# Side-chain changes at a nanobody interface with Roseimicrobium RelE

The target was RelE from Roseimicrobium, the mRNA-degrading endonuclease of a RelBE toxin-antitoxin system. Its site combined a helical surface with neighbouring strands and a loop, and the binder was a 113-residue nanobody (VHH).

Target sequence: MHEKSAASYVLEICRSRGRQFSLRDIVSRIHELHPELTEEFPSVWGDLVRRKKVRVCYTGDTLLYEVVMTSHGHHPHHKQH

Starting nanobody: QVQLVESGGGLVQPGRSLRLSCAASGYSISDYLVAWYRQAPGKQRELVASILGDDYIMYADSVKGRFTISRDNGKNTVYLQMNSLKPEDTAVYYCNVVDLGYWGQGTQVTVSS

Predicted starting complex, target first:
């Protein structure tokens, strides 16, 4: 019960890349940090897209993705000026 | 608009080969994760093979050594070469651009003696 799921690792990597990221960048990071997930990645990624945990946010010369915010979202608590 | 067309299925005897094609139109698939799935009657759809760009290729254990996924970016097409076909490979094969959730209509492969 103490192991993170493959989806959790992939999402953690996605969140670490800032607001937008490419799939090639994510695959590169998985190869670097979690090479044991390489065979699972296509299925894990498809599942994350199907469950709307990630989505395409730009379709120019390359695809960019973002992590989908829950209804709670992030908390831009207070901006100081 | 985006369209995927699978082709190349058919009825073949065990031990024979087929080559499936997945042709995309309306966008380039060179940067997408493209996968072949299959679904036999009464079974869940299962991943067969996937390819991302030119350098990230994965196979299901049940097809390793027999199937080869490849791509031709000039034709905007992904291929599945299926050698040494077995009756258990009988299924509808679907091409899927995983990133976009787009599926083709499927192509039937039947392996029967």
């Amino acid at each position: 019960m103490h192991e993170k799921s493959a989806a959790s690792y992939v999402l953690e990597i996605c969140r670490s890349r800032g607001r937008q990221f490419s799939l090639r960048d994510i695959v590169s990071r998985i190869h670097e940090l979690h090479p044991e997930l390489t065979e699972e990645f296509p299925s894990v990624w498809g599942d994350l897209v199907r469950r709307k945990k990630v989505r395409v946010c730009y379709t120019g010369d390359t695809l960019l993705y973002e992590v989908v915010m829950t209804s709670h979202g992030h908390h831009p608590h207070h901006k100081q000026h | 608009q985006v369209q995927l067309v699978e082709s190349g299925g058919g009825l073949v005897q065990p031990g024979r080969s087929l080559r499936l094609s997945c042709a995309a139109s309306g966008y380039s698939i060179s940067d997408y994760l493209v996968a072949w799935y299959r679904q036999a009657p009464g079974k869940q759809r299962e991943l067969v093979a996937s390819i991302l760009g030119d350098d990230y290729i994965m196979y299901a254990d049940s097809v390793k050594g027999r199937f080869t996924i490849s791509r031709d970016n000039g034709k905007n097409t992904v291929y599945l070469q299926m050698n040494s076909l077995k009756p258990e490979d009988t299924a509808v094969y679907y091409c899927n651009v995983v990133d976009l959730g787009y599926w083709g209509q499927g192509t039937q492969v039947t392996v029967s003696s």

All structures and binding outcomes described here were computed, not measured. Numbering is sequential along each chain and follows no antibody scheme. Every change was made in the binder, starting from the best design so far, the incumbent.

Initially, binder L33, L47, S50 and M58 surrounded target P42. In CDR2, L52, Y56 and M58 together covered target L23, V27, T38 and E39, while binder D55 formed a salt bridge with target R24. Y32 in CDR1 lay against target L63. In CDR3, V98 met target W45, and D99 hydrogen-bonded to target Y65. Framework K64 paired with target E39, which also lay near the like-charged binder D61.

## Trial 1

The D54L, Y56F, M58F variant was predicted to bind about as well as the starting design, which was kept. Binder D54 had no steady partner, Y56 had rested on target V27 and T38, and binder M58 on target T38, E39 and P42. The changes made CDR2 more hydrophobic, but the variant could not be placed reliably, leaving its contacts unknown.

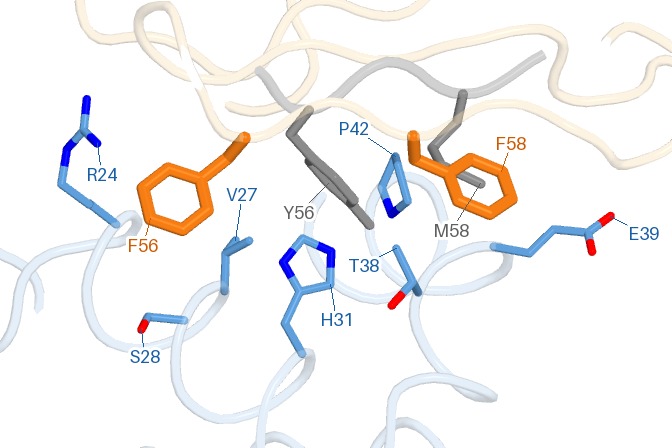
Y56F and M58F near target V27, T38 and P42, with old side chains gray, new ones orange and target residues blue. Here and below, any dashes link polar atoms that lie close in one sampled model; the discussion ignores those that don't recur across predictions.

## Trial 2

The prediction for L33F, L52R, D99Q and L100I was a loss. Binder L33 had contacted target P42, and binder L52 the nonpolar target pair L23 and V27. Extra bulk at the first position or charge at the second may have fitted poorly, as may an amide beside target Y65. No dependable pose was available to distinguish these possibilities.

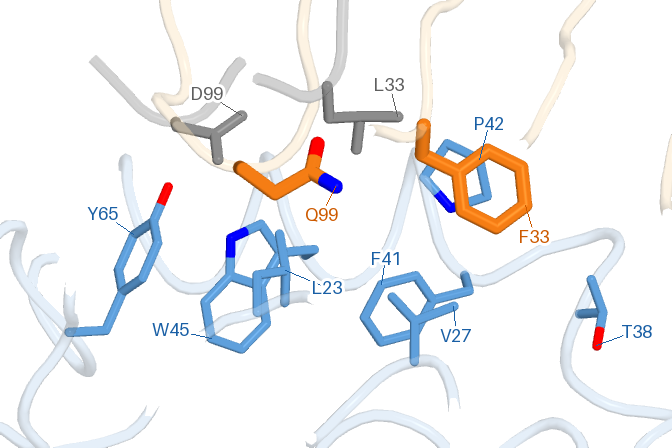
D99Q and L33F with target F41, P42, W45 and Y65.

## Trial 3

If tested, the S28T, D31N, D54N, M58L variant would be expected to come out level with the incumbent. Binder N31 settled against target L63, whereas binder L58 kept target T38 but lacked the methionine's reach to E39 and P42. These effects may have cancelled, since binder positions 28 and 54 made no steady contact. The changes were dropped.

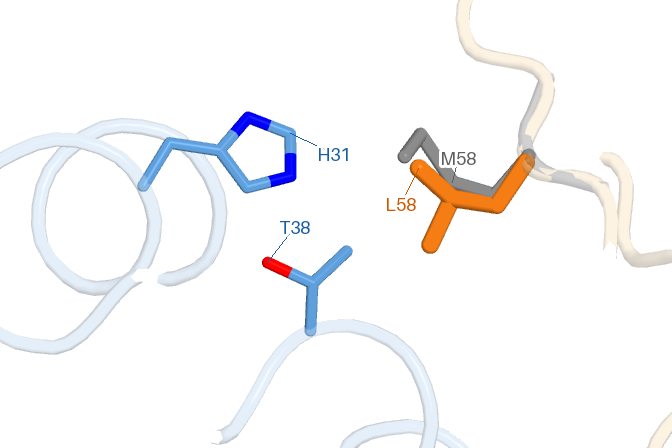
M58L beside target H31 and T38, with the old binder laid onto the new pose.

## Trial 4

Introducing Y32S, S50T and D99E left predicted affinity about unchanged, and the incumbent stayed. The changes removed a ring from target L63, added a methyl group beside target P42 and lengthened the acid facing target Y65. The resulting pose was uncertain, so individually neutral changes could not be told from offsetting ones.

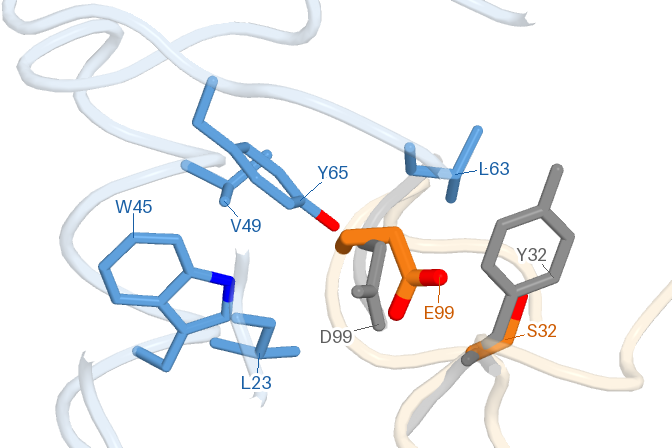
D99E and Y32S with target W45, V49, L63 and Y65.

## Trial 5

The computed affinity of the L52W, Y56I, V98I variant came out behind the incumbent's. Binder L52 and Y56 had shared target V27, and binder V98 had touched target W45. Enlarging one CDR2 side chain while removing its neighbour's ring may have spoiled their joint fit, although no trustworthy pose emerged to show this.

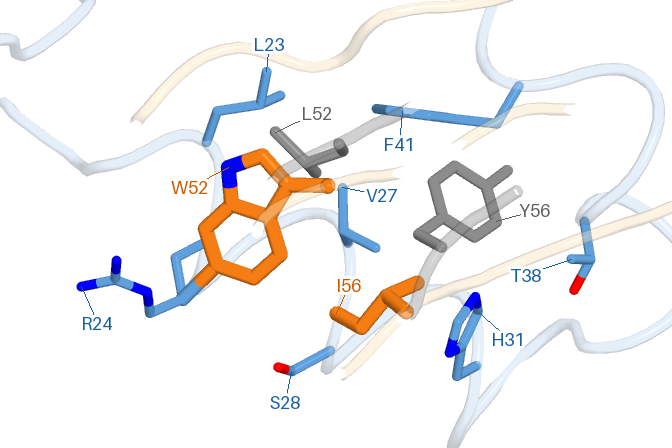
L52W and Y56I with target L23, V27 and T38.

## Trial 6

The L33F, S50V, D99V variant seemed, in the model, to bind less strongly than the incumbent. Its placement was unresolved, but valine could not supply the side-chain hydrogen bond that aspartate offered target Y65. The other two changes added bulk around target P42 and may have crowded it.

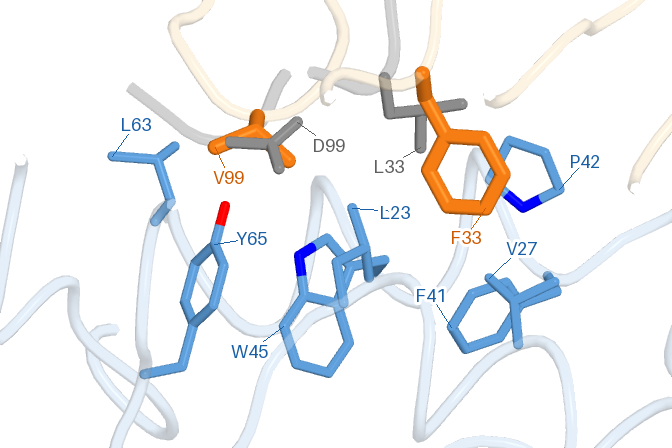
D99V and L33F with target P42, W45 and Y65.

## Trial 7

The Y32F, D99E variant was predicted to bind far better and became the incumbent. Binder E99, one methylene longer than aspartate, kept the hydrogen bond to target Y65, added one to target W45 and lay against target W45, V49 and Y65. Binder V98 lost its contact with target W45, and binder F32 left target L63, only grazing Y65. The glutamate's reach plausibly explained the gain, though it was not isolated and had brought no net benefit alongside Y32S and S50T.

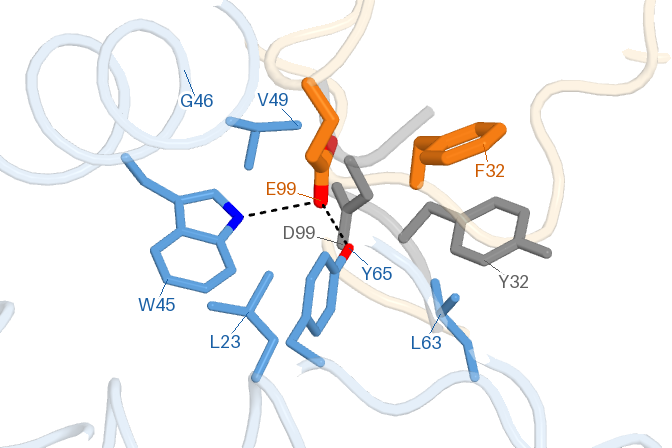
D99E and Y32F with target W45, V49, L63 and Y65.

## Trial 8

For F32Y with L33V, the prediction was a large loss, and no reliable pose was found. Binder F32 had been marginal to the interface, whereas L33 had fitted against target F41 and P42. The shorter, β-branched valine may have underfilled that space, although the restored tyrosine could also have contributed.

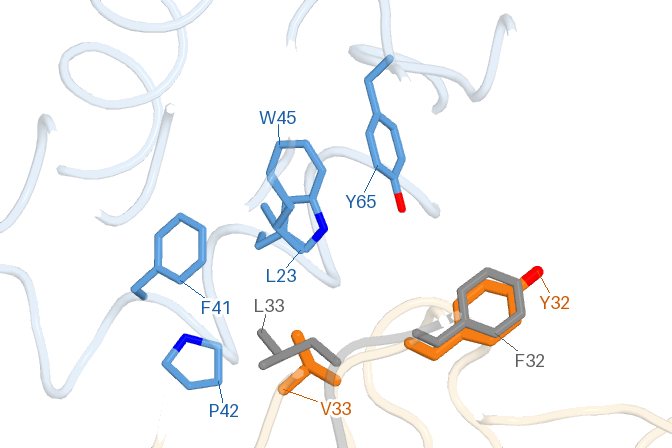
L33V and F32Y with target F41, P42 and Y65.

## Trial 9

A variant carrying Y56F, V98P and E99D was expected to fall behind the incumbent. Binder F56 retained target V27 but lost the hydrogen bond to target H31. Binder P98 stayed on target P42 without the valine's backbone hydrogen bond to target R50. Binder D99 still hydrogen-bonded to target W45 and Y65 but no longer packed against W45 or V49, suggesting that glutamate's extra carbon offered useful surface.

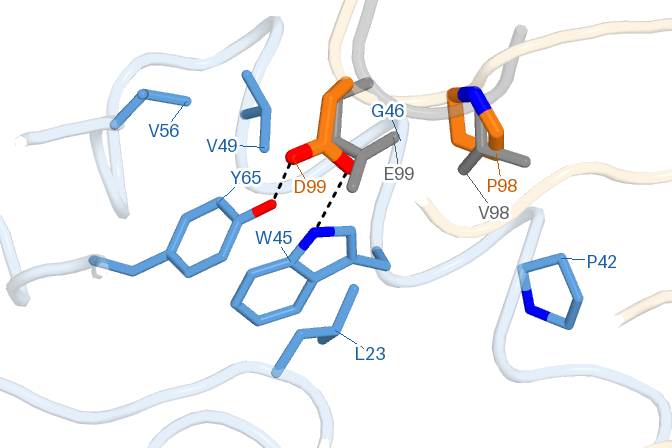
E99D and V98P with target P42, W45, V49 and Y65.

## Trial 10

Introducing D31N, F32Y, V34I and M58F increased predicted affinity, and all four were carried forward. Binder residue 31 exchanged a hydrogen bond to target Y58 for contact with target L63, which binder Y32 also met. Binder F58 covered target T38 and E39 instead of T38 and P42. Binder I34 stayed off the interface, and E99 lost its packing against target Y65. Better coverage of target L63 may have helped, but no single change could be credited.

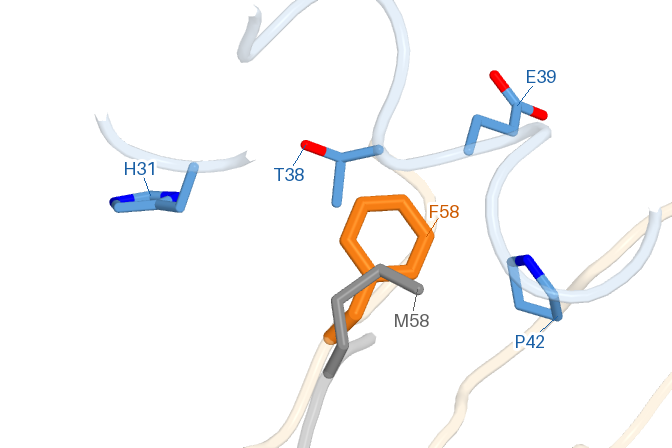
M58F with target T38, E39 and P42.

## Trial 11

With Y56F and L100F, modelled affinity came out far behind the incumbent's. Binder F56 added target S28 to its contact with V27, while binder F100 lost the leucine's light touch on target R50. Elsewhere, binder N31 traded target L63 for a hydrogen bond to the backbone of target D61. Binder E99 regained packing with target Y65 but lost its hydrogen bond to target W45, and binder D61 approached target E39. That missing bond and charge repulsion may have outweighed the new contacts.

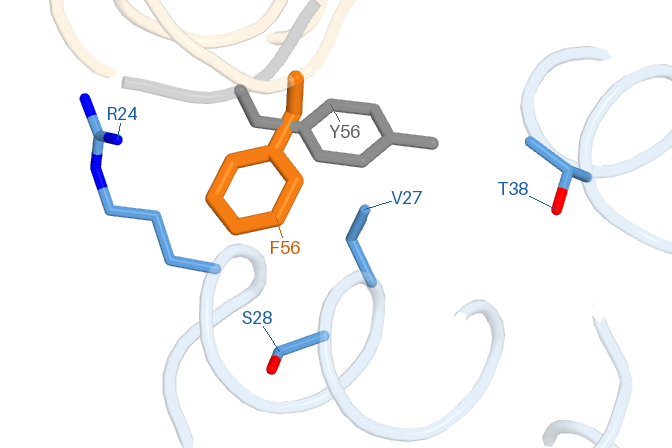
Y56F with target R24, V27, S28 and T38.

## Trial 12

The Y32R, D54L, Y56F variant appeared, by computation, to bind less strongly than the incumbent. Binder R32 still lay on target L63, binder L54 found no steady partner, and binder F56 touched target V27 and S28. Binder E99 also regained packing with target Y65. These contacts did not explain the loss.

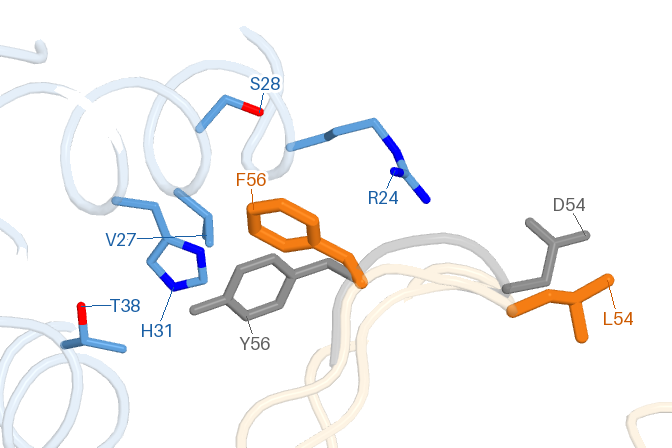
Y56F and D54L with target R24, V27 and S28.

## Trial 13

The S50G, L100T variant was predicted to bind far worse. Binder S50 and L100 had only brushed target P42 and R50, respectively, and neither replacement held a contact. Binder F58 moved from target T38 to P42, and binder L52 gained target V27. Such modest rearrangements did not account for the size of the loss, though glycine may have loosened the strand leading into CDR2.

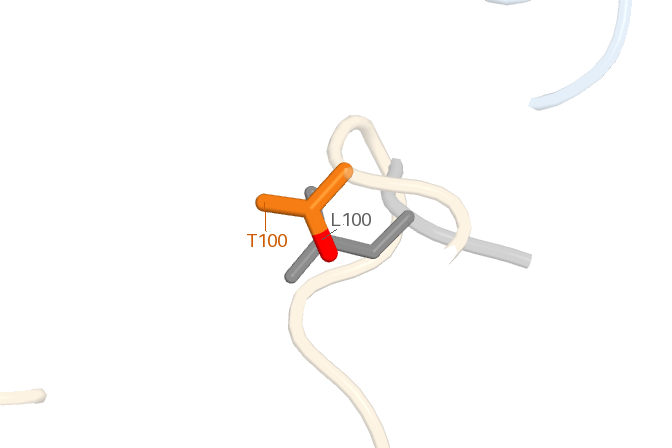
L100T, with no target residue close enough to be drawn.

## Trial 14

The computed result for S50R, Y56W and V98A was a large loss. Binder S50 had sat at the edge of target P42, and binder Y56 on target V27, where larger side chains may not have fitted. Alanine also offered less surface to target P42 than valine had. The variant's pose was too uncertain to check either idea.

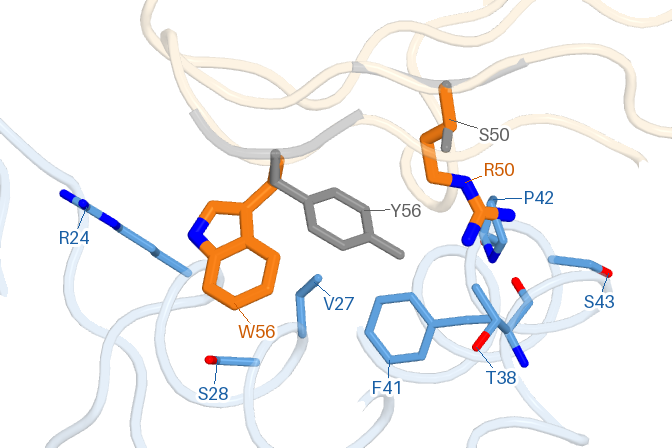
Y56W and S50R near target V27, F41 and P42, with the variant laid onto the earlier design's pose.

## Trial 15

If tested, the L52P, Y56F, G101N variant would be expected to come out ahead, and it became the incumbent. Binder P52 contacted target L23 and V27 rather than L23 and R24, while binder F56 spread across target R24, V27, S28 and H31. Binder N101 lay against target R50 and hydrogen-bonded to it, as binder V98 lost its backbone bond there. Binder N31 gained a hydrogen bond to the backbone of target D61. No earlier variant with Y56F had improved, so the compact proline or the new amide probably mattered.

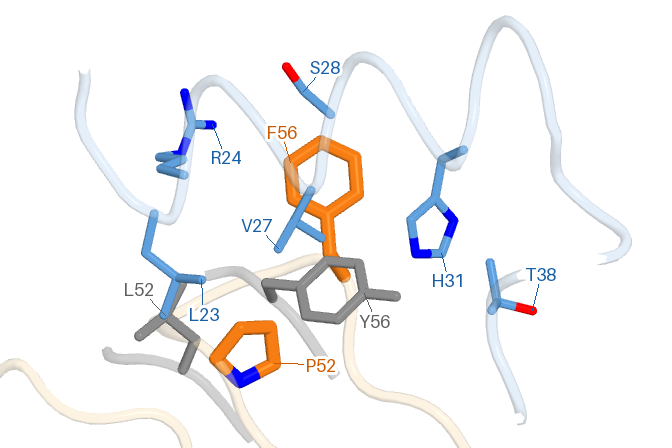
Y56F and L52P with target L23, R24, V27, S28 and H31.

## Trial 16

Introducing N31R, L33G, D55G and F56L sharply decreased predicted affinity and left no credible pose. The glycines removed side chains that had covered target F41 and P42 and formed the salt bridge with target R24. Leucine replaced the broad ring over target V27, and a long cation replaced the small amide beside target D61, T62 and L63. Any of these could have contributed.

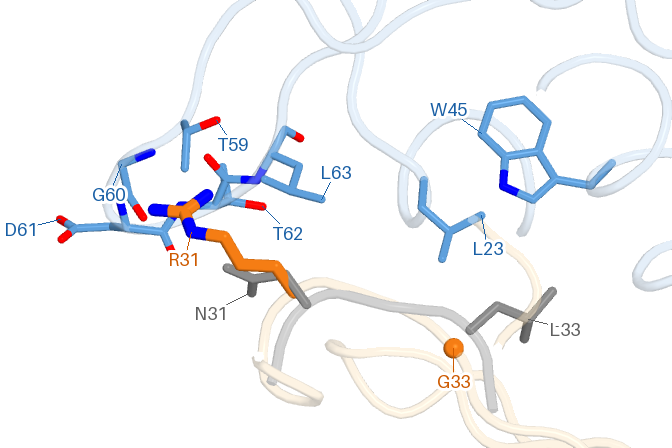
N31R and L33G near target L23, D61, T62 and L63, with the variant laid onto the earlier design's pose.

## Trial 17

The computed affinity of the N31F, E99M variant fell far behind the incumbent's. Binder N31 had hydrogen-bonded to the backbone of target D61, and binder E99 to target W45 and Y65. The new contacts could not be established, but nonpolar side chains were probably poor substitutes at one or both sites.

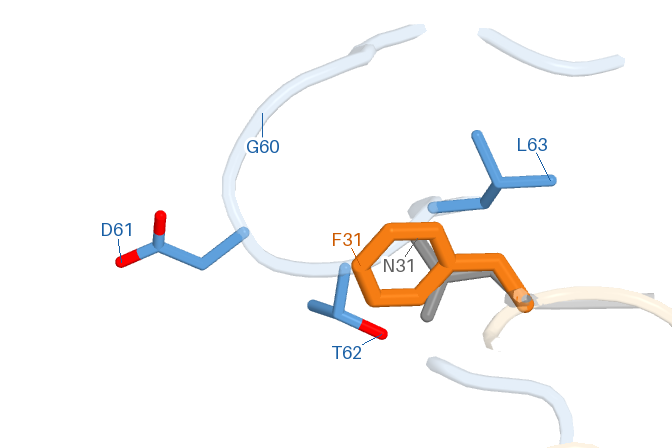
N31F near target D61, T62 and L63, with the variant laid onto the earlier design's pose.

## Trial 18

The Y32F, P52W, F56L variant seemed, as modelled, to bind much less strongly, and its position on the target was unclear. Binder Y32 had contacted target L63, while binder P52 and F56 had shared the helix bearing target V27. As in trial 5, tryptophan at binder position 52 combined with an aliphatic residue at 56 may have matched that helix poorly.

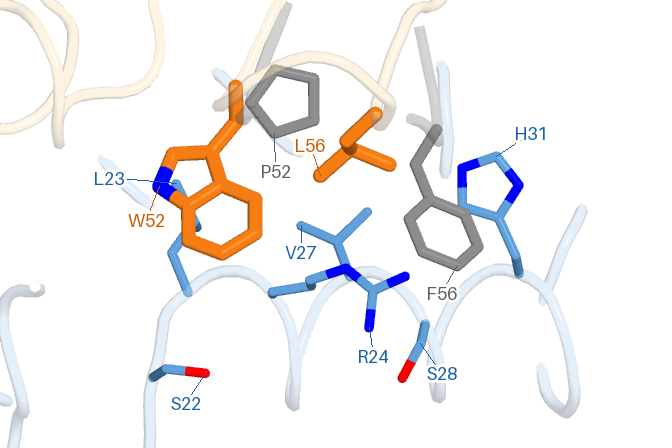
F56L and P52W near target L23, R24 and V27, with the variant laid onto the earlier design's pose.

## Trial 19

The P52G, D54L, L100I variant was predicted to bind better and was adopted. The pose shifted, with binder G52 leaving target L23 and V27 and just reaching L63. Binder L54 lay against target D61 and made a backbone-to-backbone hydrogen bond with it, while binder D55 hydrogen-bonded to target T62. Binder N31 moved from target D61 and T62 to T59, binder Y32 released target L63, and binder I100 grazed target R50. Glycine's flexibility and the removal of an acid may together have let CDR2 approach the acidic loop, since earlier variants with D54L had not improved.

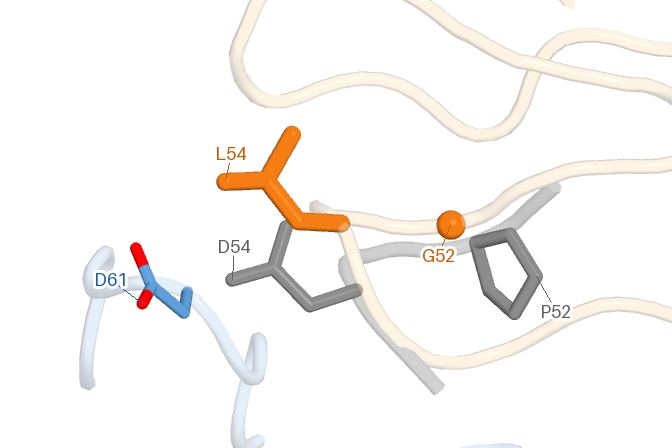
P52G and D54L near target D61, with the old binder laid onto the new pose.

## The resulting design and the target's preferences

The trial 19 variant was the best overall and was predicted to bind far better than the start. It carried D31N, V34I, L52G, D54L, Y56F, M58F, D99E, L100I and G101N, and its interface was modelled with confidence.

Final nanobody: QVQLVESGGGLVQPGRSLRLSCAASGYSISNYLIAWYRQAPGKQRELVASIGGLDFIFYADSVKGRFTISRDNGKNTVYLQMNSLKPEDTAVYYCNVVEINYWGQGTQVTVSS

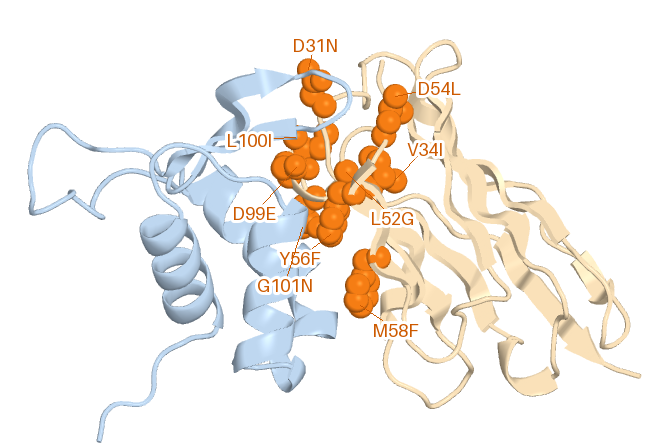
The whole final complex, with the target pale blue, the binder pale orange and side chains that differ from the start as orange spheres.

The predictions favored nonpolar coverage of the target's helices, with binder L33, L47 and V98 around target P42, an aromatic ring at binder 56 over target L23, R24 and V27, and binder F58 on target T38. In CDR3 they favored glutamate at 99, long enough to lie against target W45 and V49, although its earlier hydrogen bonds were not evident in the final model, and asparagine at binder 101 beside target R50. Along target T59 to T62, they favored binder N31, L54 and D55, accompanied by a small residue at binder 52.

Because changes always came in groups, the evidence against any one was indirect. Every variant that replaced binder L33 or V98 lost predicted affinity. So did those with arginine or tryptophan at binder 52, an aliphatic residue or tryptophan at 56, an uncharged residue at 99, or glycine, valine or arginine at 50. Overall, the predictions favored keeping the fit around target P42 and reaching outward from it without adding indiscriminate bulk.